A binder for this site on a cytochrome c domain-containing protein from Bacteroidota faced a mixed surface. Methionine and aromatic side chains lay beside charged and amide groups, across helices and a loop. The chemical problem was to cover the greasy parts without depriving polar groups of water or a partner.

Target sequence: MRIKLAIFGLGLMLLSNFSNAQTSVQGKSKQMLNGKKVYDMYCQACHQADGNGVPRLNPPLAGTVYVTGSKTRLIDIVLNGLTDPIEINGEEYNNPMAAHSFLTDQQIADVLTYIRNSFGNKAGTVSVAEVKKQRAKK

Starting binder, 85 residues long: MTEKEVDRAEELTDKLERDGRLTKKERDEMFQLLYEAFVLTDDEETKEQLKAIMLELQHHGSLPRRSRRRLRRILRETRRLVRAQ

Here is the predicted structure of the unmutated complex.
Amino acid sequence: MRIKLAIFGLGLMLLSNFSNAQTSVQGKSKQMLNGKKVYDMYCQACHQADGNGVPRLNPPLAGTVYVTGSKTRLIDIVLNGLTDPIEINGEEYNNPMAAHSFLTDQQIADVLTYIRNSFGNKAGTVSVAEVKKQRAKK
Amino acid sequence: MTEKEVDRAEELTDKLERDGRLTKKERDEMFQLLYEAFVLTDDEETKEQLKAIMLELQHHGSLPRRSRRRLRRILRETRRLVRAQ
Repeated sequence: MRIKLAIFGLGLMLLSNFSNAQTSVQGKSKQMLNGKKVYDMYCQACHQADGNGVPRLNPPLAGTVYVTGSKTRLIDIVLNGLTDPIEINGEEYNNPMAAHSFLTDQQIADVLTYIRNSFGNKAGTVSVAEVKKQRAKK
Repeated sequence: MTEKEVDRAEELTDKLERDGRLTKKERDEMFQLLYEAFVLTDDEETKEQLKAIMLELQHHGSLPRRSRRRLRRILRETRRLVRAQ
């Protein structure tokens, strides 16, 4: 009688672990879908549907260290904008990017996950917690 | 998106017409309302119009009469979609 009860309890713990894994996978897929909506609304006009930007005006998002590198820097650029000149592939970009601090932490996490995993990029996700942390800095 | 949010977007559009501009807080609120309308519609022309209106408002802090009329038409259509949910 005691052995059957222990086996039943162990099986219940295994089911809980499956639920956590499934939630994690659905989270990234949901971020990609919702991030595309945010991108299409707020980012596409400048960075274009293909993420290639506009030469000399709006930088490309594909394969740049600004996108695939530091998450904290990328989050700060979205929150605060970018006014300093940057150079990408021999092209200088000095057209200011407006701050998008009106976006929620979830919207920023989703759009940056989309950007970092689109246009040929494979750089992983950005979490709400990471955005929230950066927004709290003054 | 709710019908109350459509009402609010119409109110902010009326304020733009009356006052010529929104405060920063009101503009940020409008951007989110335009996003909710963008997500709700399946019409690609309406999506393009919403993006253009967002850029005009972001860049100029105001909307010309043609863009305000277009936004009011979009908001009437958005209300119909909200009611159909």

All structures and effects on binding were computed rather than measured. Each mutant was made from, and compared with, the best design so far, called the incumbent.

## Mutant 1: Q32W+E48L

Against the starting design, Q32W+E48L lost heavily on predicted affinity. Q32, on the binder's second helix, had hydrogen-bonded to target Q107 and the backbone of target F102, whereas E48, on its third, had no lasting contact. The mutant could not be placed reliably. Losing the glutamine's bonds was the likelier cause, although the mutations were not tested separately.

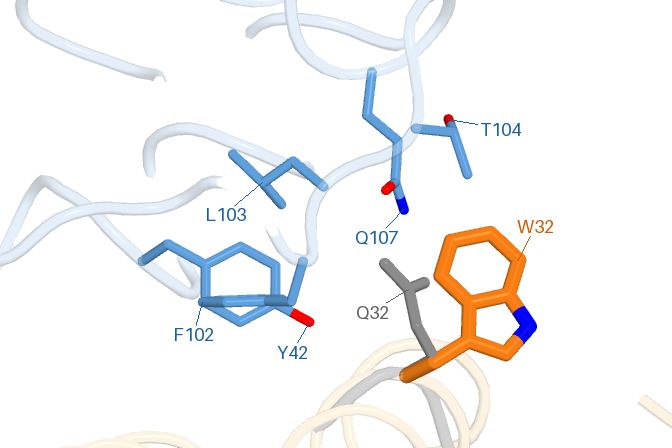
Q32W overlaid on the earlier pose near target F102 and Q107, with the old side chain gray, the new one orange and target residues blue. In every panel, a dashed line is a polar contact in that particular model; the discussion ignores those that don't recur across predictions.

## Mutant 2: D28Q

The D28Q mutant was predicted to bind far less strongly than the incumbent. On the second helix, aspartate and glutamine both rested against target F102, so the contacts did not explain the loss. The negative charge or shorter reach of aspartate may have mattered.

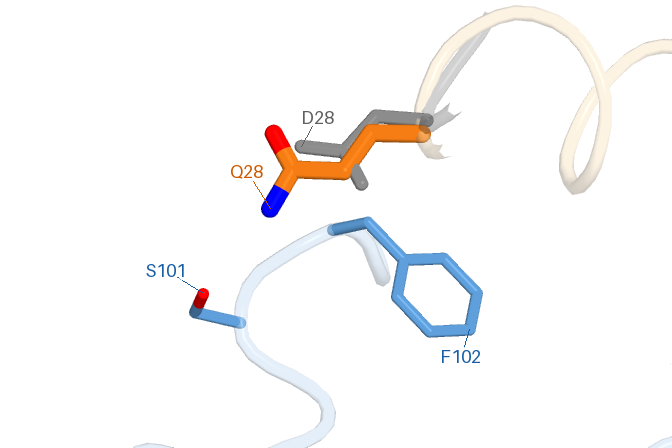
D28Q beside target S101 and F102.

## Mutant 3: Q32E+V39L

With Q32E+V39L, computed affinity worsened sharply, and no dependable binding mode emerged. Binder V39, on the second helix, had leaned on target K37. Glutamate keeps the shape of Q32 but lacks its amide hydrogens, so it probably could not preserve the bonding to target F102 and Q107.

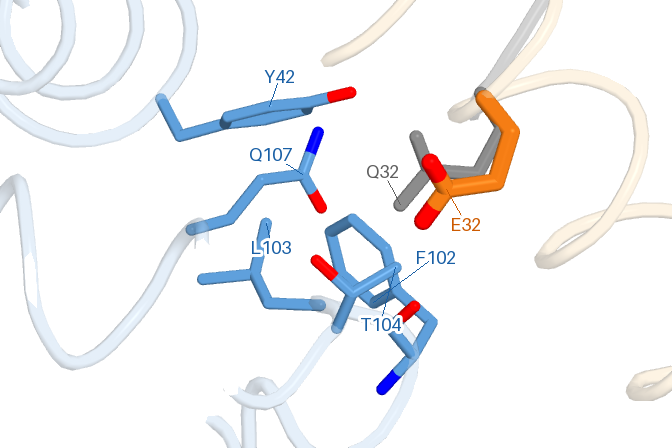
Q32E overlaid on the earlier pose near target F102 and Q107.

## Mutant 4: F38I

Applied to this binder, F38I was predicted to be highly detrimental. The ring on the second helix had covered target D40 and M41. The binder now sat differently, with isoleucine only grazing target A45, which suggested that a shorter, branched side chain could not hold the original arrangement.

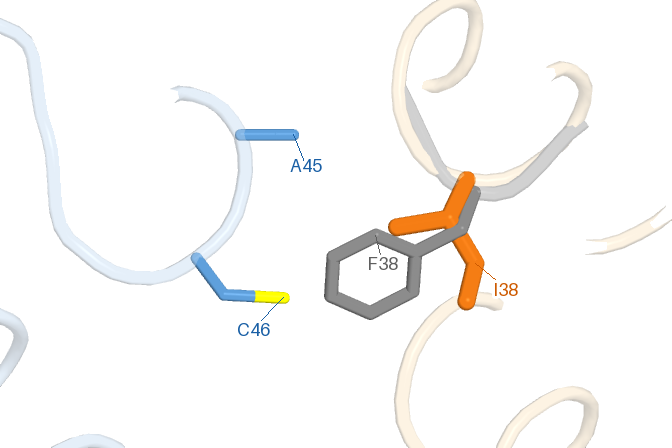
F38I near target A45 and C46, with the old binder overlaid on the new pose.

## Mutant 5: F31I+F38P

Relative to the incumbent, F31I+F38P greatly weakened the modelled association, leaving the binder's position uncertain. F31, also on the second helix, had pressed against target F102 while its backbone hydrogen-bonded to target Y42. Both interface rings were removed, and proline tends to disrupt helices, so there were several possible causes.

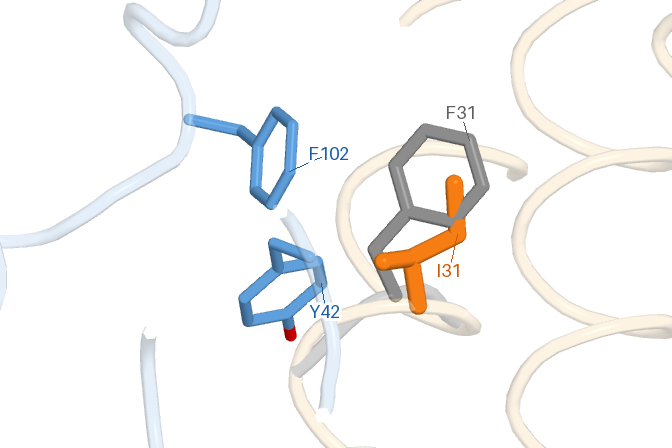
F31I overlaid on the earlier pose near target Y42 and F102.

## Mutant 6: D28Y

D28Y lost to the incumbent by a wide margin on predicted affinity. Aspartate had lain against target F102, but the tyrosine mutant found no convincing fit. Aromatic rings can pair favorably, yet here any such gain was perhaps outweighed by added bulk or lost charge.

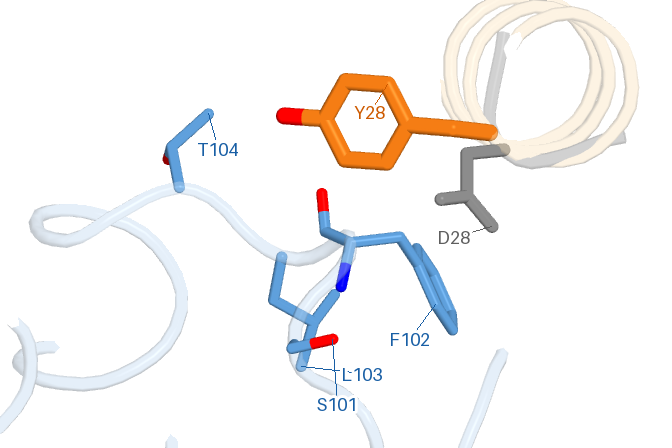
D28Y overlaid on the earlier pose beside target residues S101 to T104.

## Mutant 7: F31H+F38L

The F31H+F38L mutant was expected to bind much less strongly than the incumbent, and its placement was unresolved. Histidine brought polarity where F31 had met target F102, and leucine offered less surface where F38 had met target D40 and M41. Either could have been responsible.

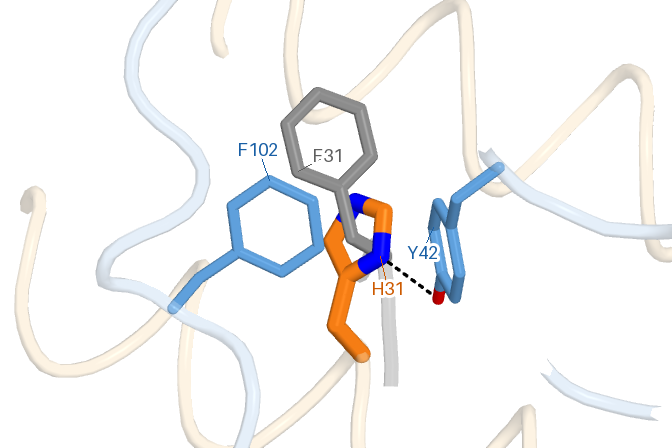
F31H beside target Y42 and F102.

## Mutant 8: Y35F

With Y35F, predicted affinity improved, and this mutant became the incumbent. Before and after, the ring on the second helix nestled among target K37, V38, M41 and Y42. Only the hydroxyl was removed. It had shown no hydrogen bond to the target, so its removal plausibly spared the cost of burying an unpartnered polar group.

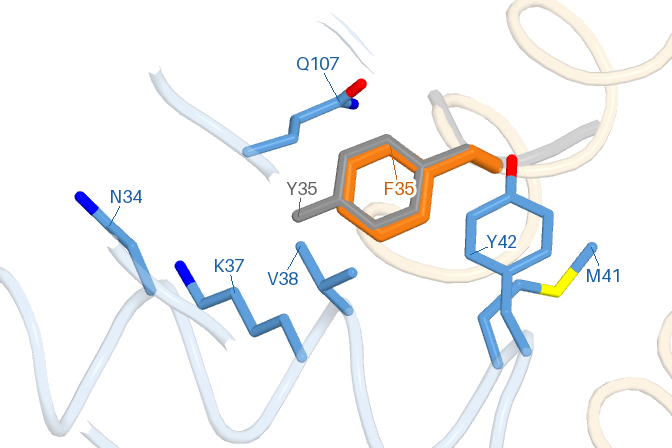
Y35F among target K37, V38, M41 and Y42.

## Mutant 9: F35H

In the new incumbent, F35H was predicted to be very harmful to binding. No trustworthy arrangement replaced the contacts of phenylalanine with target K37, V38, M41 and Y42. Histidine is aromatic too, but was probably too small and polar for this patch.

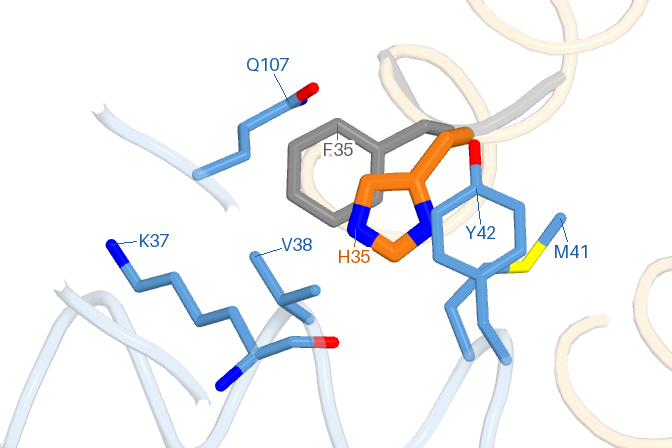
F35H overlaid on the earlier pose among target K37, V38, M41 and Y42.

## Mutant 10: V39W

Relative to the incumbent, V39W severely weakened the computed association. Tryptophan kept valine's contact with target K37 and added a hydrogen bond to that residue's backbone, so the contacts did not account for the result. Accommodating the large ring may have cost more than the bond repaid.

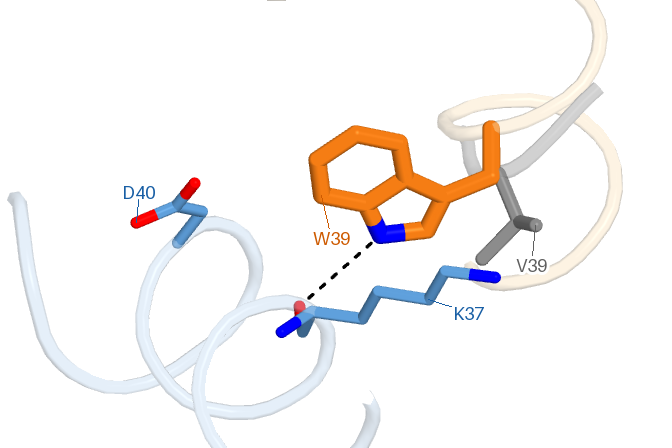
V39W beside target K37 and D40.

## Mutant 11: L34M+L40A

Against the incumbent, L34M+L40A won on predicted affinity, and both second-helix mutations were carried forward with Y35F. Binder L34 had only brushed target M41, whereas the longer, flexible methionine settled against it. Neither residue at position 40 touched the target consistently. Closer packing at 34 was the natural inference, but no mutant isolated it.

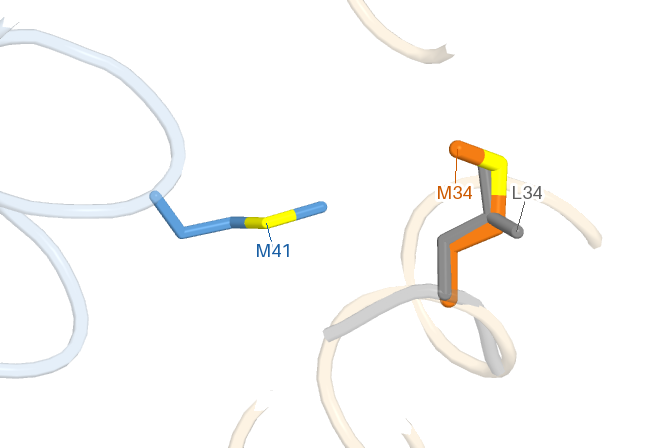
L34M beside target M41.

## Mutant 12: F35M

The F35M mutant was modelled as binding far less strongly than the incumbent, with no well-defined complex. Methionine is hydrophobic, but lacks the rigid, flat face that had met target K37, V38, M41 and Y42. Together with the histidine result, this suggested that the position needed both a ring and a nonpolar surface.

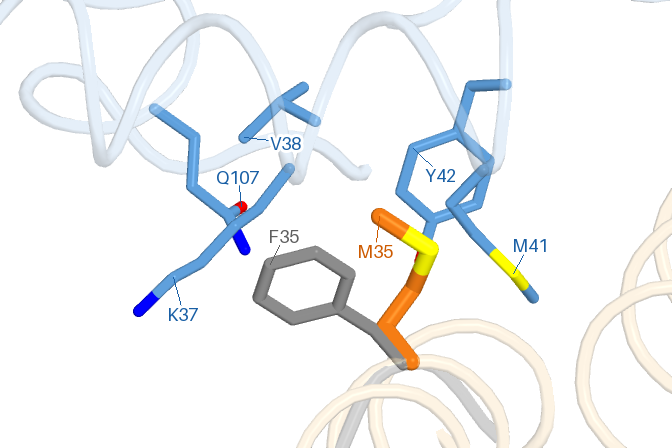
F35M overlaid on the earlier pose among target K37, V38, M41 and Y42.

## Mutant 13: K51H

After K51H, predicted affinity fell steeply. From the third helix, lysine had lain against target M41 and hydrogen-bonded to target Q44, a double role suited to a hydrocarbon stem with a charged tip. The mutant had no reliable placement, perhaps because histidine was too short to do both jobs.

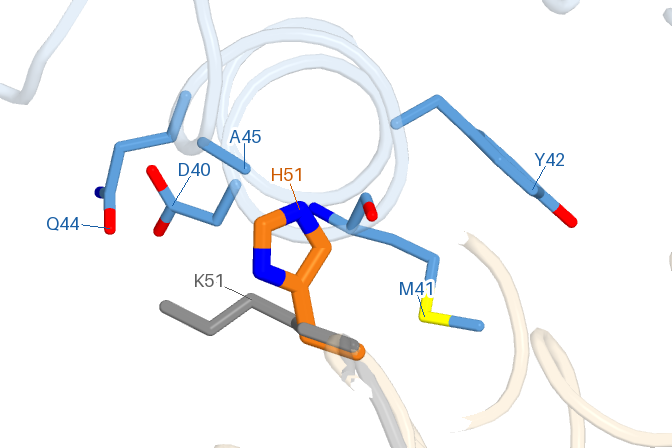
K51H overlaid on the earlier pose near target M41 and Q44.

## Mutant 14: F38V

Applied to the incumbent, F38V was predicted to be strongly detrimental. Without the ring over target D40 and M41, the binder's position became uncertain. As with isoleucine, a small, branched side chain seemed unable to span that surface.

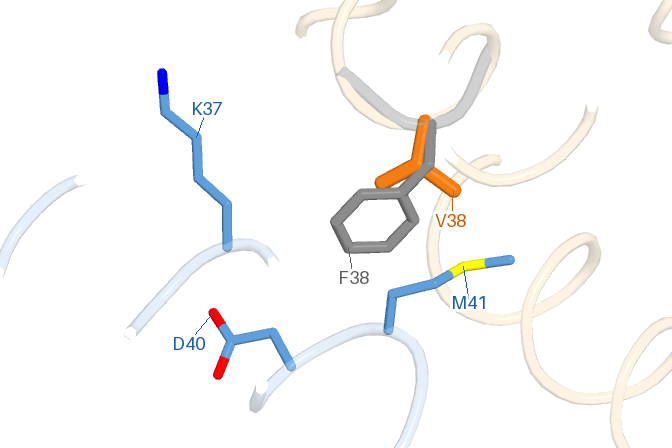
F38V overlaid on the earlier pose near target K37, D40 and M41.

## Mutant 15: L50Y

Compared with the incumbent, L50Y greatly weakened the predicted association. At this third-helix position, leucine and tyrosine both merely skimmed target M41, but in the mutant binder M34 lost its packing against that residue. The larger ring may have disturbed its neighbors without contributing anything itself.

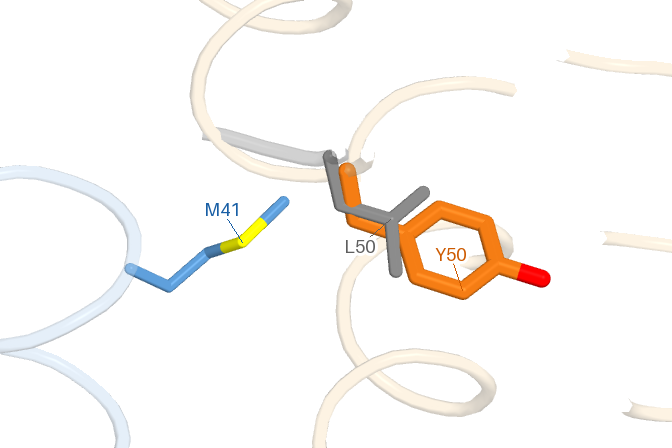
L50Y beside target M41.

## Mutant 16: D28T

Against the incumbent, D28T lost badly on computed affinity. The aspartate beside target F102 was gone, and no credible complex emerged. Since compact threonine fared poorly, like glutamine and tyrosine, lost charge was a better common explanation than bulk, although no salt bridge to the target was seen.

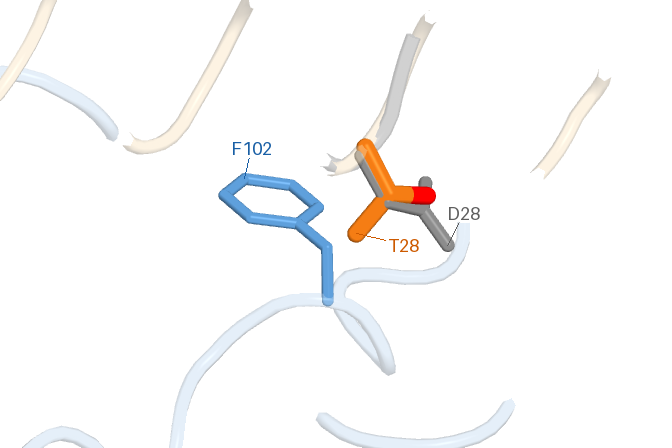
D28T overlaid on the earlier pose beside target F102.

## Mutant 17: M54F

The M54F mutant was predicted to bind more strongly than the incumbent, and replaced it. On the third helix, phenylalanine retained methionine's contacts with target M41 and Y42 and also reached target F102, while binder L50 now pressed against target M41. The broad ring apparently joined the target's helix and loop into one packed surface.

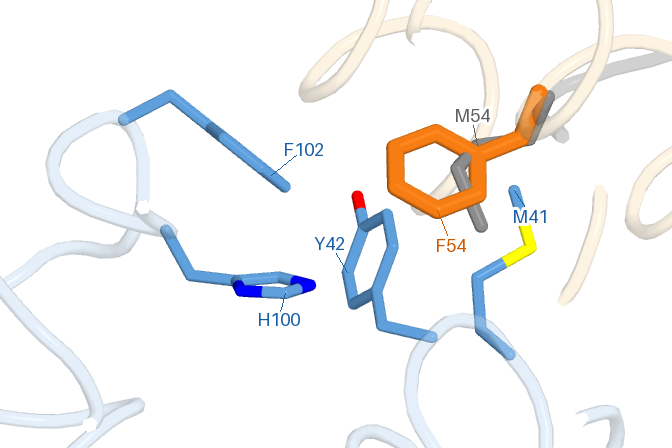
M54F among target M41, Y42, H100 and F102.

## Mutant 18: V39L

With V39L, predicted affinity was roughly maintained, and the incumbent stayed. Leucine leaned on target K37 as valine had. Elsewhere, binder Q58 gained contact with target A98 and a hydrogen bond to target H100, without evident benefit. This tolerance pointed to Q32E as the trouble in Q32E+V39L, though the surrounding design had since changed.

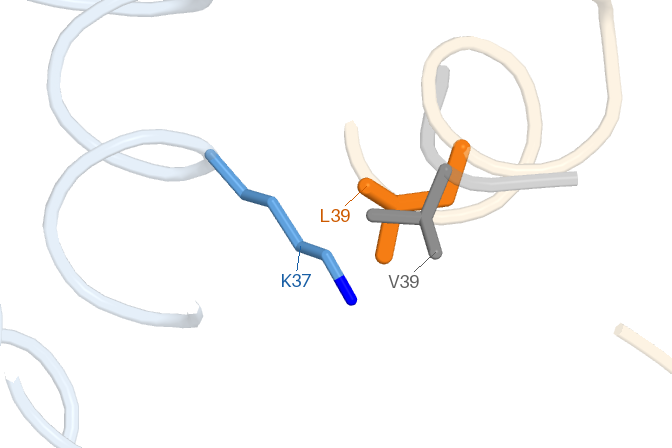
V39L beside target K37.

## The resulting design

The best design overall carried L34M+Y35F+L40A+M54F. It was predicted to bind far better than the starting design, with a confidently modelled interface.

Final sequence: MTEKEVDRAEELTDKLERDGRLTKKERDEMFQLMFEAFVATDDEETKEQLKAIFLELQHHGSLPRRSRRRLRRILRETRRLVRAQ

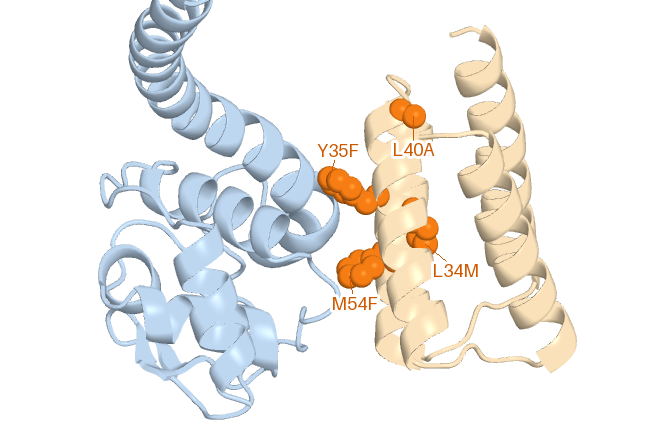
The whole final complex, with the target pale blue, the binder pale orange and side chains that differ from the start shown as orange spheres.

The predictions favored close, nonpolar packing around target M41, Y42 and F102, supplied by the binder's second and third helices. Phenylalanine was the best residue tried at binder positions 35, 38 and 54. F31 and M34 also belonged to this surface, although each was changed only alongside another residue, and L50 completed the packing against target M41.

Around that center, the predictions favored keeping the binder's polar residues: aspartate at 28 beside target F102, glutamine at 32 to bond with target Q107 and the F102 backbone, and lysine at 51 to reach target Q44. A modest aliphatic side chain, valine or leucine, suited position 39. They argued against replacing those polar residues, trading the rings at 35 or 38 for smaller or more polar side chains, and putting bulky aromatics at 39 or 50.